# Nanobody substitutions against a Bacillales acyltransferase

How does a binder grip a helix crowded with glutamates and glutamines, side chains already well served by water? That is the problem posed by this site on 1-acyl-sn-glycerol-3-phosphate acyltransferase from Bacillales, which also includes a few hydrophobic residues and a neighbouring loop.

Target: MYRVVTILVGWFLGLFNKVKVFDKEKLPAEDGYIIACTHTGWIDMLNLGIAVHPRPIHFMAKKQLFDHKALGWFITKMNAFPVDRDNPGPSVIKVPRQLIKNNEIVGIFPSGTRNSEGSSLKQGAITIAQLSKAPIIPAAYIGPNTPKDVFARTKGAIIFGDPIYVDAKGKEGREEYTQLLEQRMIELEQQLQQEMNNK

Starting nanobody: EVQLVESGGGLVQPGGSLRLSCAASGFTFSRNYMAWYRQAPGKGRELVAGINTYGRAFYADSVKGRFTISRDNAKNTLYLQMNSLRPEDTAVYYCAAPLFNRRRYGIERHWGQGTLVTVSS

In silico complex, binder last:
């Protein structure tokens, strides 16, 4: 189901917008890992899913997104799984770890980056990566975030950065890696903006 | 070559203050997260404070409210203002550059030689 949906969506989006993918070779070929990408939205999830094709990606998404009838159904079909940030259950850590153990890709969008909410998502990803002995790949996306933007033929692009392997000691060490991840994502967004301006 | 040179350590009475400095060279200081670590006798090194490229700071719980980390990107210098010092703050303090190593895909920490801070009457 996932592969069929991503192929059909990729073909449909290709009719309106072609997403440029930069530095895809930095992604591990067969192992499990985490992608931390800028921006938040289901169009962002679609384009990231297309960019990592043929490997499926599983998205950690806000629980509230699943309350919307059509959107909740669609993001479930795109391999999204809910996370309750106000009442974190076992799935916050257990599900991503199991996916990575099975050599699957986990995607997060820790947008809103400077508040406690965005910081918690990044710290969660750092913890999962360390426990799973798997890298975090920072990424940036610039492009359409809504169906209106897609029909307006807004250009989109994704860039991937160098993998980060976490070796953090305690809360203080995890904060160090969280700040590194934040800085790398900001740098990638700036780099991607330059690439998109260079025609 | 990455070089980090700490200064400003010494002997101080409880409740006193010290200001540590770290002169950095051999890498792009303004584009990197910087940190202070300390190592008390018989213990491992622990993170004291860190600061990102635009001045956002993080502190260990044991020093929050008493220590202030800062940076001067024009002078390639990292600072640690230590106030209300306690005997348990006695340690060798290290400036650290946790730089990303593209060959190992991880943080490789570069250290200075350290500066001794002793808090004692």
């Amino acid at each position: 189901m996932y592969r069929v949906v991503t192929i059909l969506v990729g073909w449909f989006l290709g009719l309106f917008n072609k997403v440029k993918v930069f530095d895809k070779e930095k992604l591990p070929a067969e192992d499990g890992y985490i992608i931390a990408c800028t921006h938040t939205g289901w169009i962002d999830m679609l384009n990231l899913g297309i960019a990592v094709h043929p490997r499926p990606i599983h998205f950690m998404a806000k629980k509230q997104l699943f309350d919307h009838k059509a959107l909740g159904w669609f993001i479930t079909k795109m391999n999204a799984f809910p996370v309750d940030r106000d009442n974190p259950g076992p799935s916050v850590i257990k599900v991503p770890r199991q996916l990575i153990k099975n050599n699957e890709i986990v995607g997060i969008f820790p947008s809103g980056t400077r508040n406690s909410e965005g910081s918690s998502l990044k710290q969660g990803a750092i913890t999962i990566a360390q426990l799973s002995k798997a890298p975090i790949i920072p990424a940036a996306y610039i492009g359409p975030n809504t169906p209106k933007d897609v029909f307006a033929r807004t250009k989109g692009a994704i860039i991937f950065g160098d993998p980060i392997y976490v070796d953090a000691k305690g809360k203080e060490g995890r904060e160090e890696y969280t700040q590194l991840l934040e800085q790398r994502m900001i740098e990638l967004e700036q780099q991607l903006q330059q690439e998109m301006n260079n025609k | 070559e990455v070089q980090l040179v700490e200064s400003g350590g010494g002997l101080v009475q409880p409740g006193g203050s010290l200001r540590l400095s770290c002169a950095a060279s051999g890498f792009t200081f303004s584009r990197n997260y910087m940190a202070w670590y300390r190592q008390a006798p018989g213990k491992g090194r622990e993170l004291v404070a860190g600061i990102n490229t635009y001045g956002r700071a993080f502190y260990a719980d044991s020093v929050k409210g008493r220590f202030t980390i800062s940076r001067d990107n024009a002078k390639n210098t990292l600072y640690l203002q230590m106030n209300s010092l306690r005997p348990e703050d006695t340690a060798v303090y290290y400036c650290a550059a946790p730089l990303f190593n593209r060959r190992r895909y991880g943080i490789e920490r570069h250290w200075g030689q350290g500066t001794l801070v002793t808090v004692s009457s």

All structures and binding outcomes here are predicted, not measured. Each mutant is built on the template, the best design up to that point. Numbering is sequential along each chain, without an antibody scheme. Residues cited from 162 upward are the target's, and all others are the nanobody's.

## Leu99Gly/Arg104Lys

Neither Leu99 nor Arg104, both in CDR3, keeps steady contact with the target. What happens when they become glycine and lysine?

The mutant is expected to be a far weaker binder, and it has no reliable pose. Glycine may loosen the loop, although its effect cannot be separated from the lysine's.

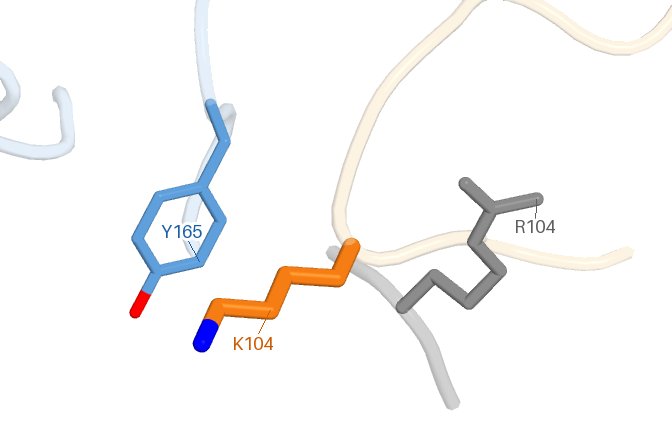
Arg104Lys near target Tyr165, with the old side chain gray, the new one orange and the target blue. Throughout, dashed lines are the polar contacts of just the one model drawn; the text follows the consensus of the predictions, so the two can differ.

## Tyr33Arg/Phe100Tyr

Tyr33 in CDR1 rests against Glu176 and Gln179, and Phe100 in CDR3 against Asp162 and Ile164. How do arginine and tyrosine compare?

The modelled interface improves greatly, making this the template. Arg33 lies along Gln179, Leu180 and Gln183, hydrogen-bonding to the last. Tyr100 touches Asp162 and Leu180, and its hydroxyl bonds to the Pro163 backbone. Either new hydrogen bond could contribute.

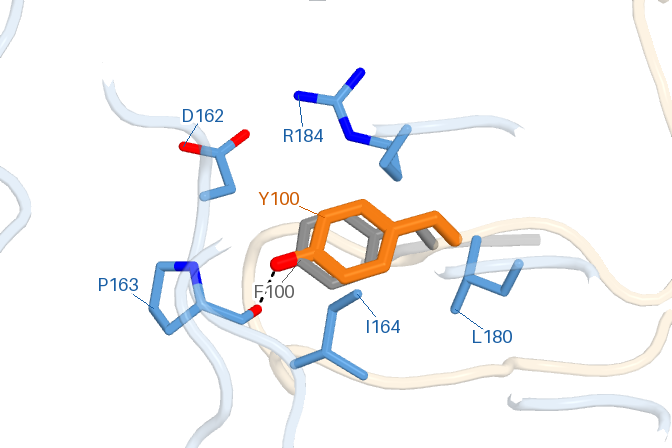
Phe100Tyr with target Asp162, Pro163, Ile164, Leu180 and Arg184.

## Arg33His/Pro98Arg

Arg33 reaches Gln183, while Pro98 in CDR3 sits against Glu176. What follows from histidine at 33 and arginine at 98?

Predicted binding is much weaker, with no dependable pose. Histidine may be too short, or losing proline's rigidity may reshape CDR3.

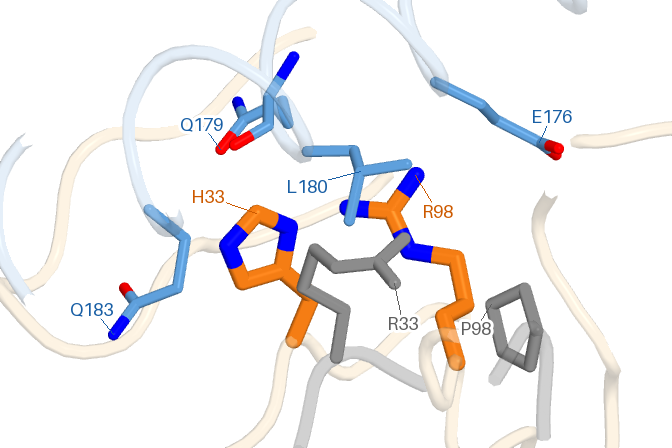
Arg33His/Pro98Arg with target Glu176, Gln179, Leu180 and Gln183.

## Arg31Ala

Arg31 in CDR1 hydrogen-bonds to Gln183 through its backbone. Does trimming its side chain to alanine matter?

It does: the modelled interface deteriorates sharply. Ala31 keeps the backbone bond, so the contacts offer no explanation. Losing positive charge near an acidic surface is one possibility.

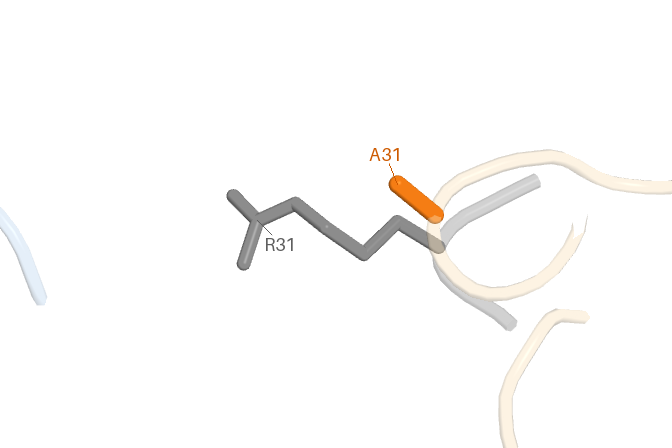
Arg31Ala, with no target residue near enough to draw.

## Asn52Gln

Asn52 in CDR2 only grazes Gln179 and Glu182. What does the longer amide of glutamine do?

A weaker binder is expected. Gln52 hydrogen-bonds to Gln179, but the Arg56 backbone loses its bond to that residue, and Ala60 leaves Glu172. The extra length may buy local contacts at the expense of neighbouring ones.

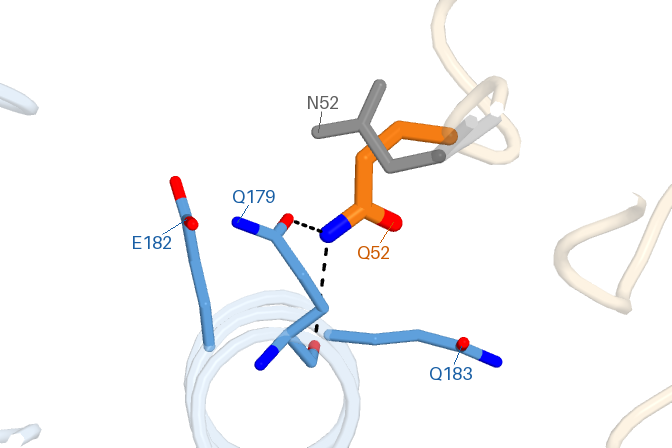
Asn52Gln with target Gln179, Glu182 and Gln183.

## Phe58Leu/Tyr105Leu

Phe58 in CDR2 covers Glu175, Glu176 and Gln179. Tyr105 in CDR3 touches Pro163 and Tyr165, pairing backbone to backbone with the latter. What if both become leucine?

The modelled interface improves, and this mutant becomes the template. Leu58 meets Lys171, while Leu105 keeps the packing and backbone bond with Tyr165. Arg33 trades its Gln183 hydrogen bond for a salt bridge with Glu172. Removing the ring at 58 may give it access to the glutamates, though neither substitution is tested alone.

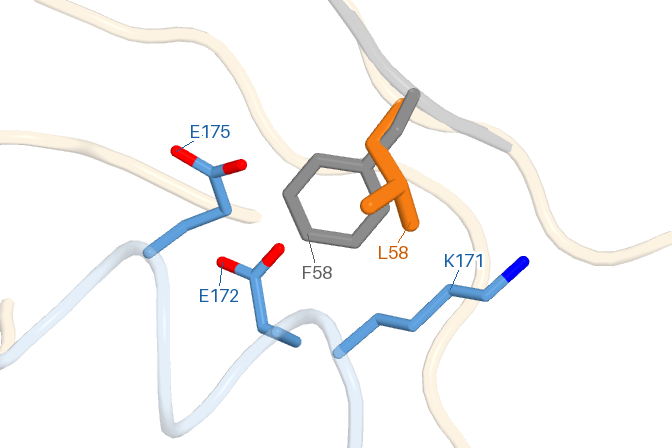
Phe58Leu with target Lys171, Glu172 and Glu175, the old binder laid onto the new pose.

## Arg33Lys

Arg33 now pairs with Glu172 and lies against Glu175, Glu176 and Gln179. How does lysine, with the same charge, fare?

This mutant is expected to be a much weaker binder. Lys33 retains those contacts, but Thr53 loses its backbone bond to Gln179 and Leu58 leaves Lys171. Arginine's broad, flat guanidinium group may hold the surrounding geometry in a way that an amine cannot.

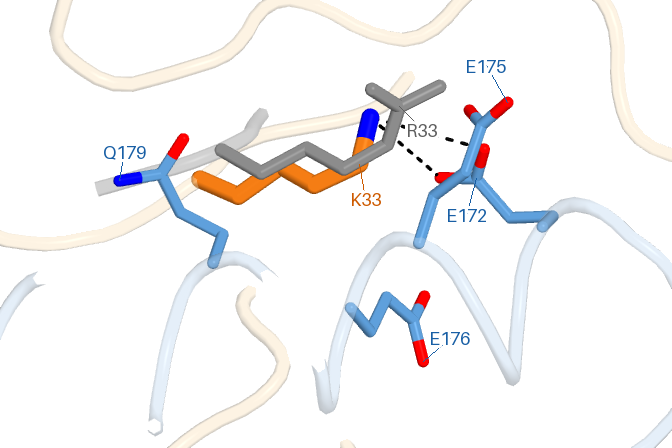
Arg33Lys with target Glu172, Glu175, Glu176 and Gln179.

## Gly106Arg

Gly106 in CDR3 scarcely reaches Tyr165 and Tyr177. What comes of placing arginine here?

The result is expected to be a stronger binder and is carried forward. Arg106 lies against Tyr165, probably adding contact area along with a charge that suits the acidic site.

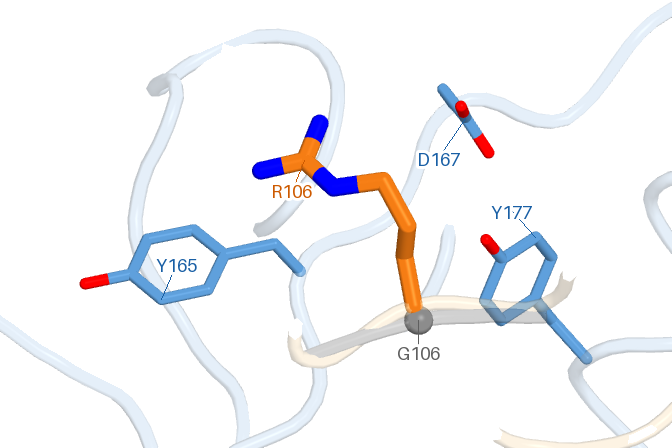
Gly106Arg with target Tyr165, Asp167 and Tyr177.

## Arg56Ser/Arg102Lys

Arg56 in CDR2 now has no lasting target contact, whereas Arg102 in CDR3 forms a salt bridge with Asp162. How do serine and lysine perform in their places?

Predicted binding is about the same, so the template stays. Ser56 also lacks a steady partner, and Lys102 preserves the salt bridge.

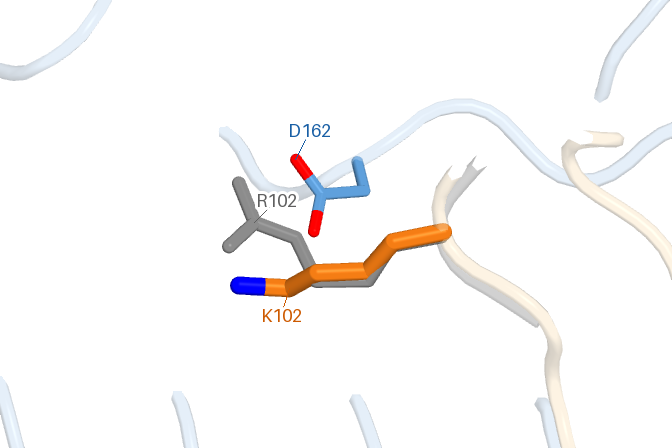
Arg102Lys, from the double mutant, with target Asp162.

## Arg102Lys

What happens when Arg102, the partner of Asp162, becomes lysine on its own?

The modelled interface is essentially unchanged, and the substitution is not kept. The salt bridge persists, suggesting that either positive side chain serves here.

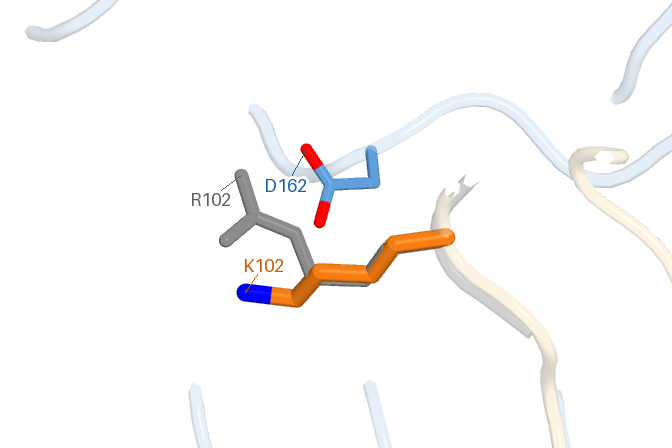
Arg102Lys alone, with target Asp162.

## Arg33Ile/Ile107Leu

In this template Arg33 bridges to both Glu172 and Glu175, and Ile107 in CDR3 nestles against Glu176, Tyr177 and Leu180. What do isoleucine at 33 and leucine at 107 bring?

The modelled interface deteriorates severely. Leu107 reproduces the old contacts, including a backbone bond to Tyr177, while Ile33 touches only Gln179. The lost salt bridges are the likelier cause.

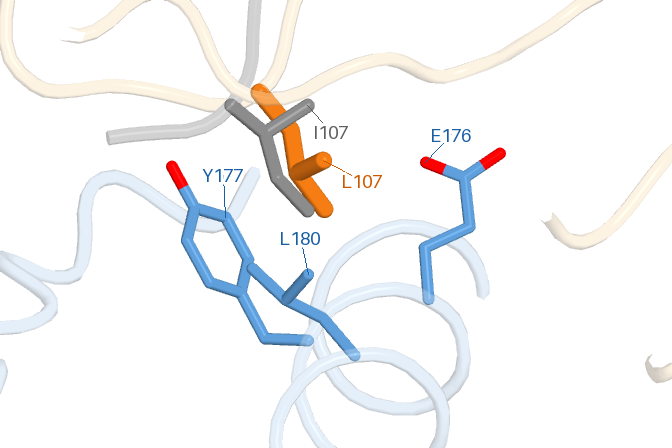
Ile107Leu with target Glu176, Tyr177 and Leu180.

## Arg33Ile

With Ile107 left in place, how does isoleucine compare with the glutamate-bound Arg33?

A far weaker binder is again expected. Ile33 touches Glu176 and Gln179 but cannot pair with charges, and Thr53 shifts from Gln179 to Gln183. This substitution suffices for a large loss, leaving the effect of Ile107Leu unsettled.

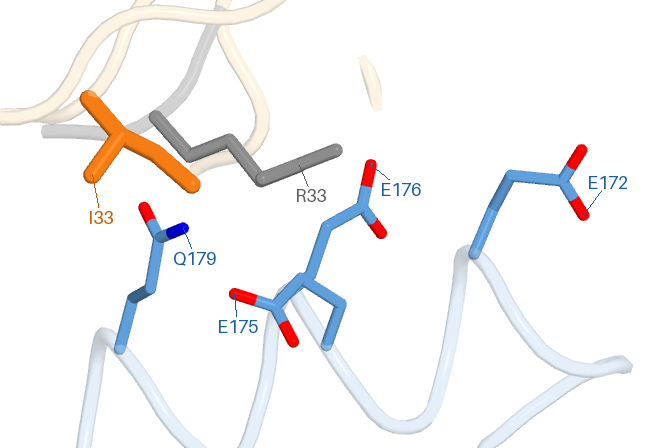
Arg33Ile with target Glu172, Glu175, Glu176 and Gln179.

## Leu58Phe/Tyr100Arg

Leu58 contacts Lys171 and Glu172. Tyr100 sits among Asp162, Ile164, Leu180 and Arg184 and bonds to the Pro163 backbone. What if they become phenylalanine and arginine?

Predicted binding falls steeply, and no trustworthy pose emerges. Arginine may fit poorly between hydrophobic residues and the positive Arg184, or the ring at 58 may crowd Arg33.

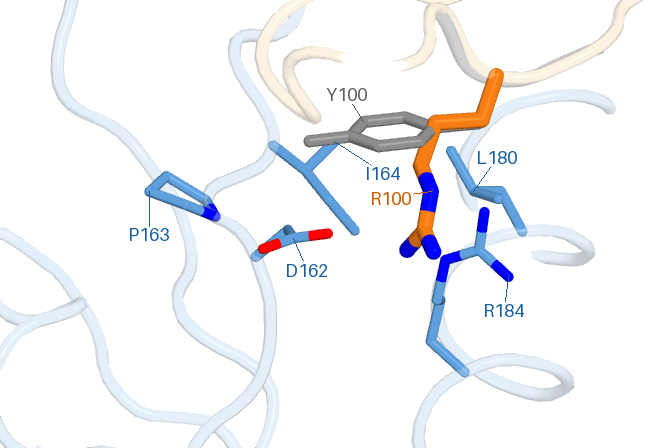
Tyr100Arg laid onto the earlier pose, with target Asp162, Pro163, Ile164, Leu180 and Arg184.

## Arg31Asn/Arg56Lys

Arg31 now touches Gln183 and pairs with Glu187, while Arg56 has no steady partner. What changes with asparagine and lysine?

The modelled interface holds about level, and the template is retained. Asn31 hydrogen-bonds to Gln183 and Glu187, and Lys56 remains unengaged. Polar contacts seem able to replace the salt bridge, so charge alone is a doubtful explanation for the alanine result on the earlier template.

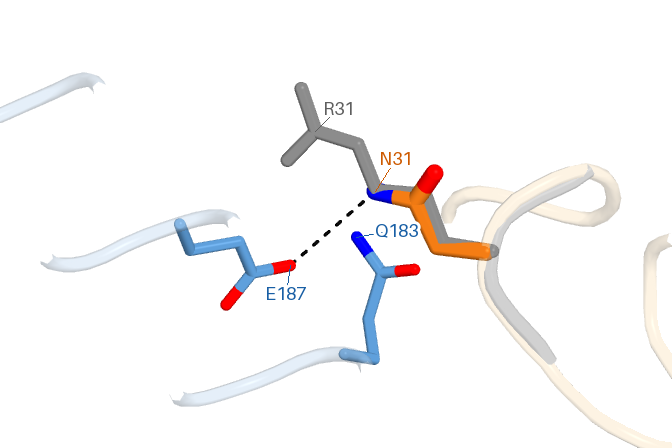
Arg31Asn with target Gln183 and Glu187.

## Arg33Lys/Arg106Lys

Arg33 pairs with Glu172 and Glu175, and Arg106 leans on Tyr165. How do two lysines compare?

The mutant is expected to be a far weaker binder. Lys106 keeps Tyr165 and gains a salt bridge with Asp167, but Lys33 touches only Glu176, and Thr53 again loses its backbone bond to Gln179. Given the earlier single substitution, position 33 is the main suspect.

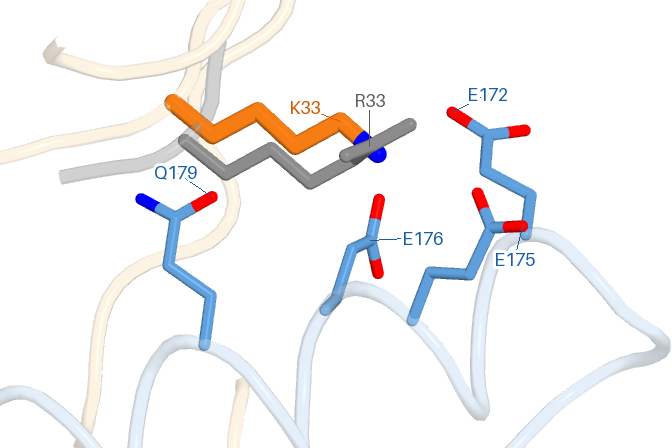
Arg33Lys, from the double mutant, with target Glu172, Glu175, Glu176 and Gln179.

## What this target asks of a binder

The best design carries Tyr33Arg/Phe58Leu/Phe100Tyr/Tyr105Leu/Gly106Arg and is expected to be a far stronger binder than the starting nanobody.

Final sequence: EVQLVESGGGLVQPGGSLRLSCAASGFTFSRNRMAWYRQAPGKGRELVAGINTYGRALYADSVKGRFTISRDNAKNTLYLQMNSLRPEDTAVYYCAAPLYNRRRLRIERHWGQGTLVTVSS

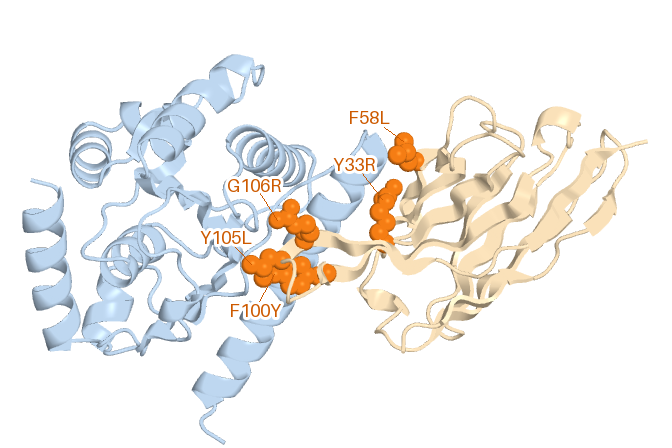
The final complex, with the target pale blue, the binder pale orange and the changed side chains as orange spheres.

Along the target helix, the predictions most clearly favor arginine at 33, paired with Glu172 and Glu175. They also favor a hydrogen-bonding side chain at 31, facing Gln183 and Glu187. Thr53 engages Gln179, Tyr54 meets Glu182, Ile107 covers Tyr177 and Leu180, and Arg109 pairs with Glu176, although none of these is varied alone.

Along the target loop, the favored arrangement has Tyr100 bonded to the Pro163 backbone, arginine or lysine at 102 for Asp162, and Arg106 against Tyr165. Tyr100 and the leucines at 58 and 105 are supported only as parts of paired substitutions. Position 56 appears tolerant.

The predictions argue against lysine or isoleucine at 33, alanine at 31 and glutamine at 52. His33, Arg98, Gly99, Lys104 and Arg100 also warrant caution, though each appears only in a double mutant.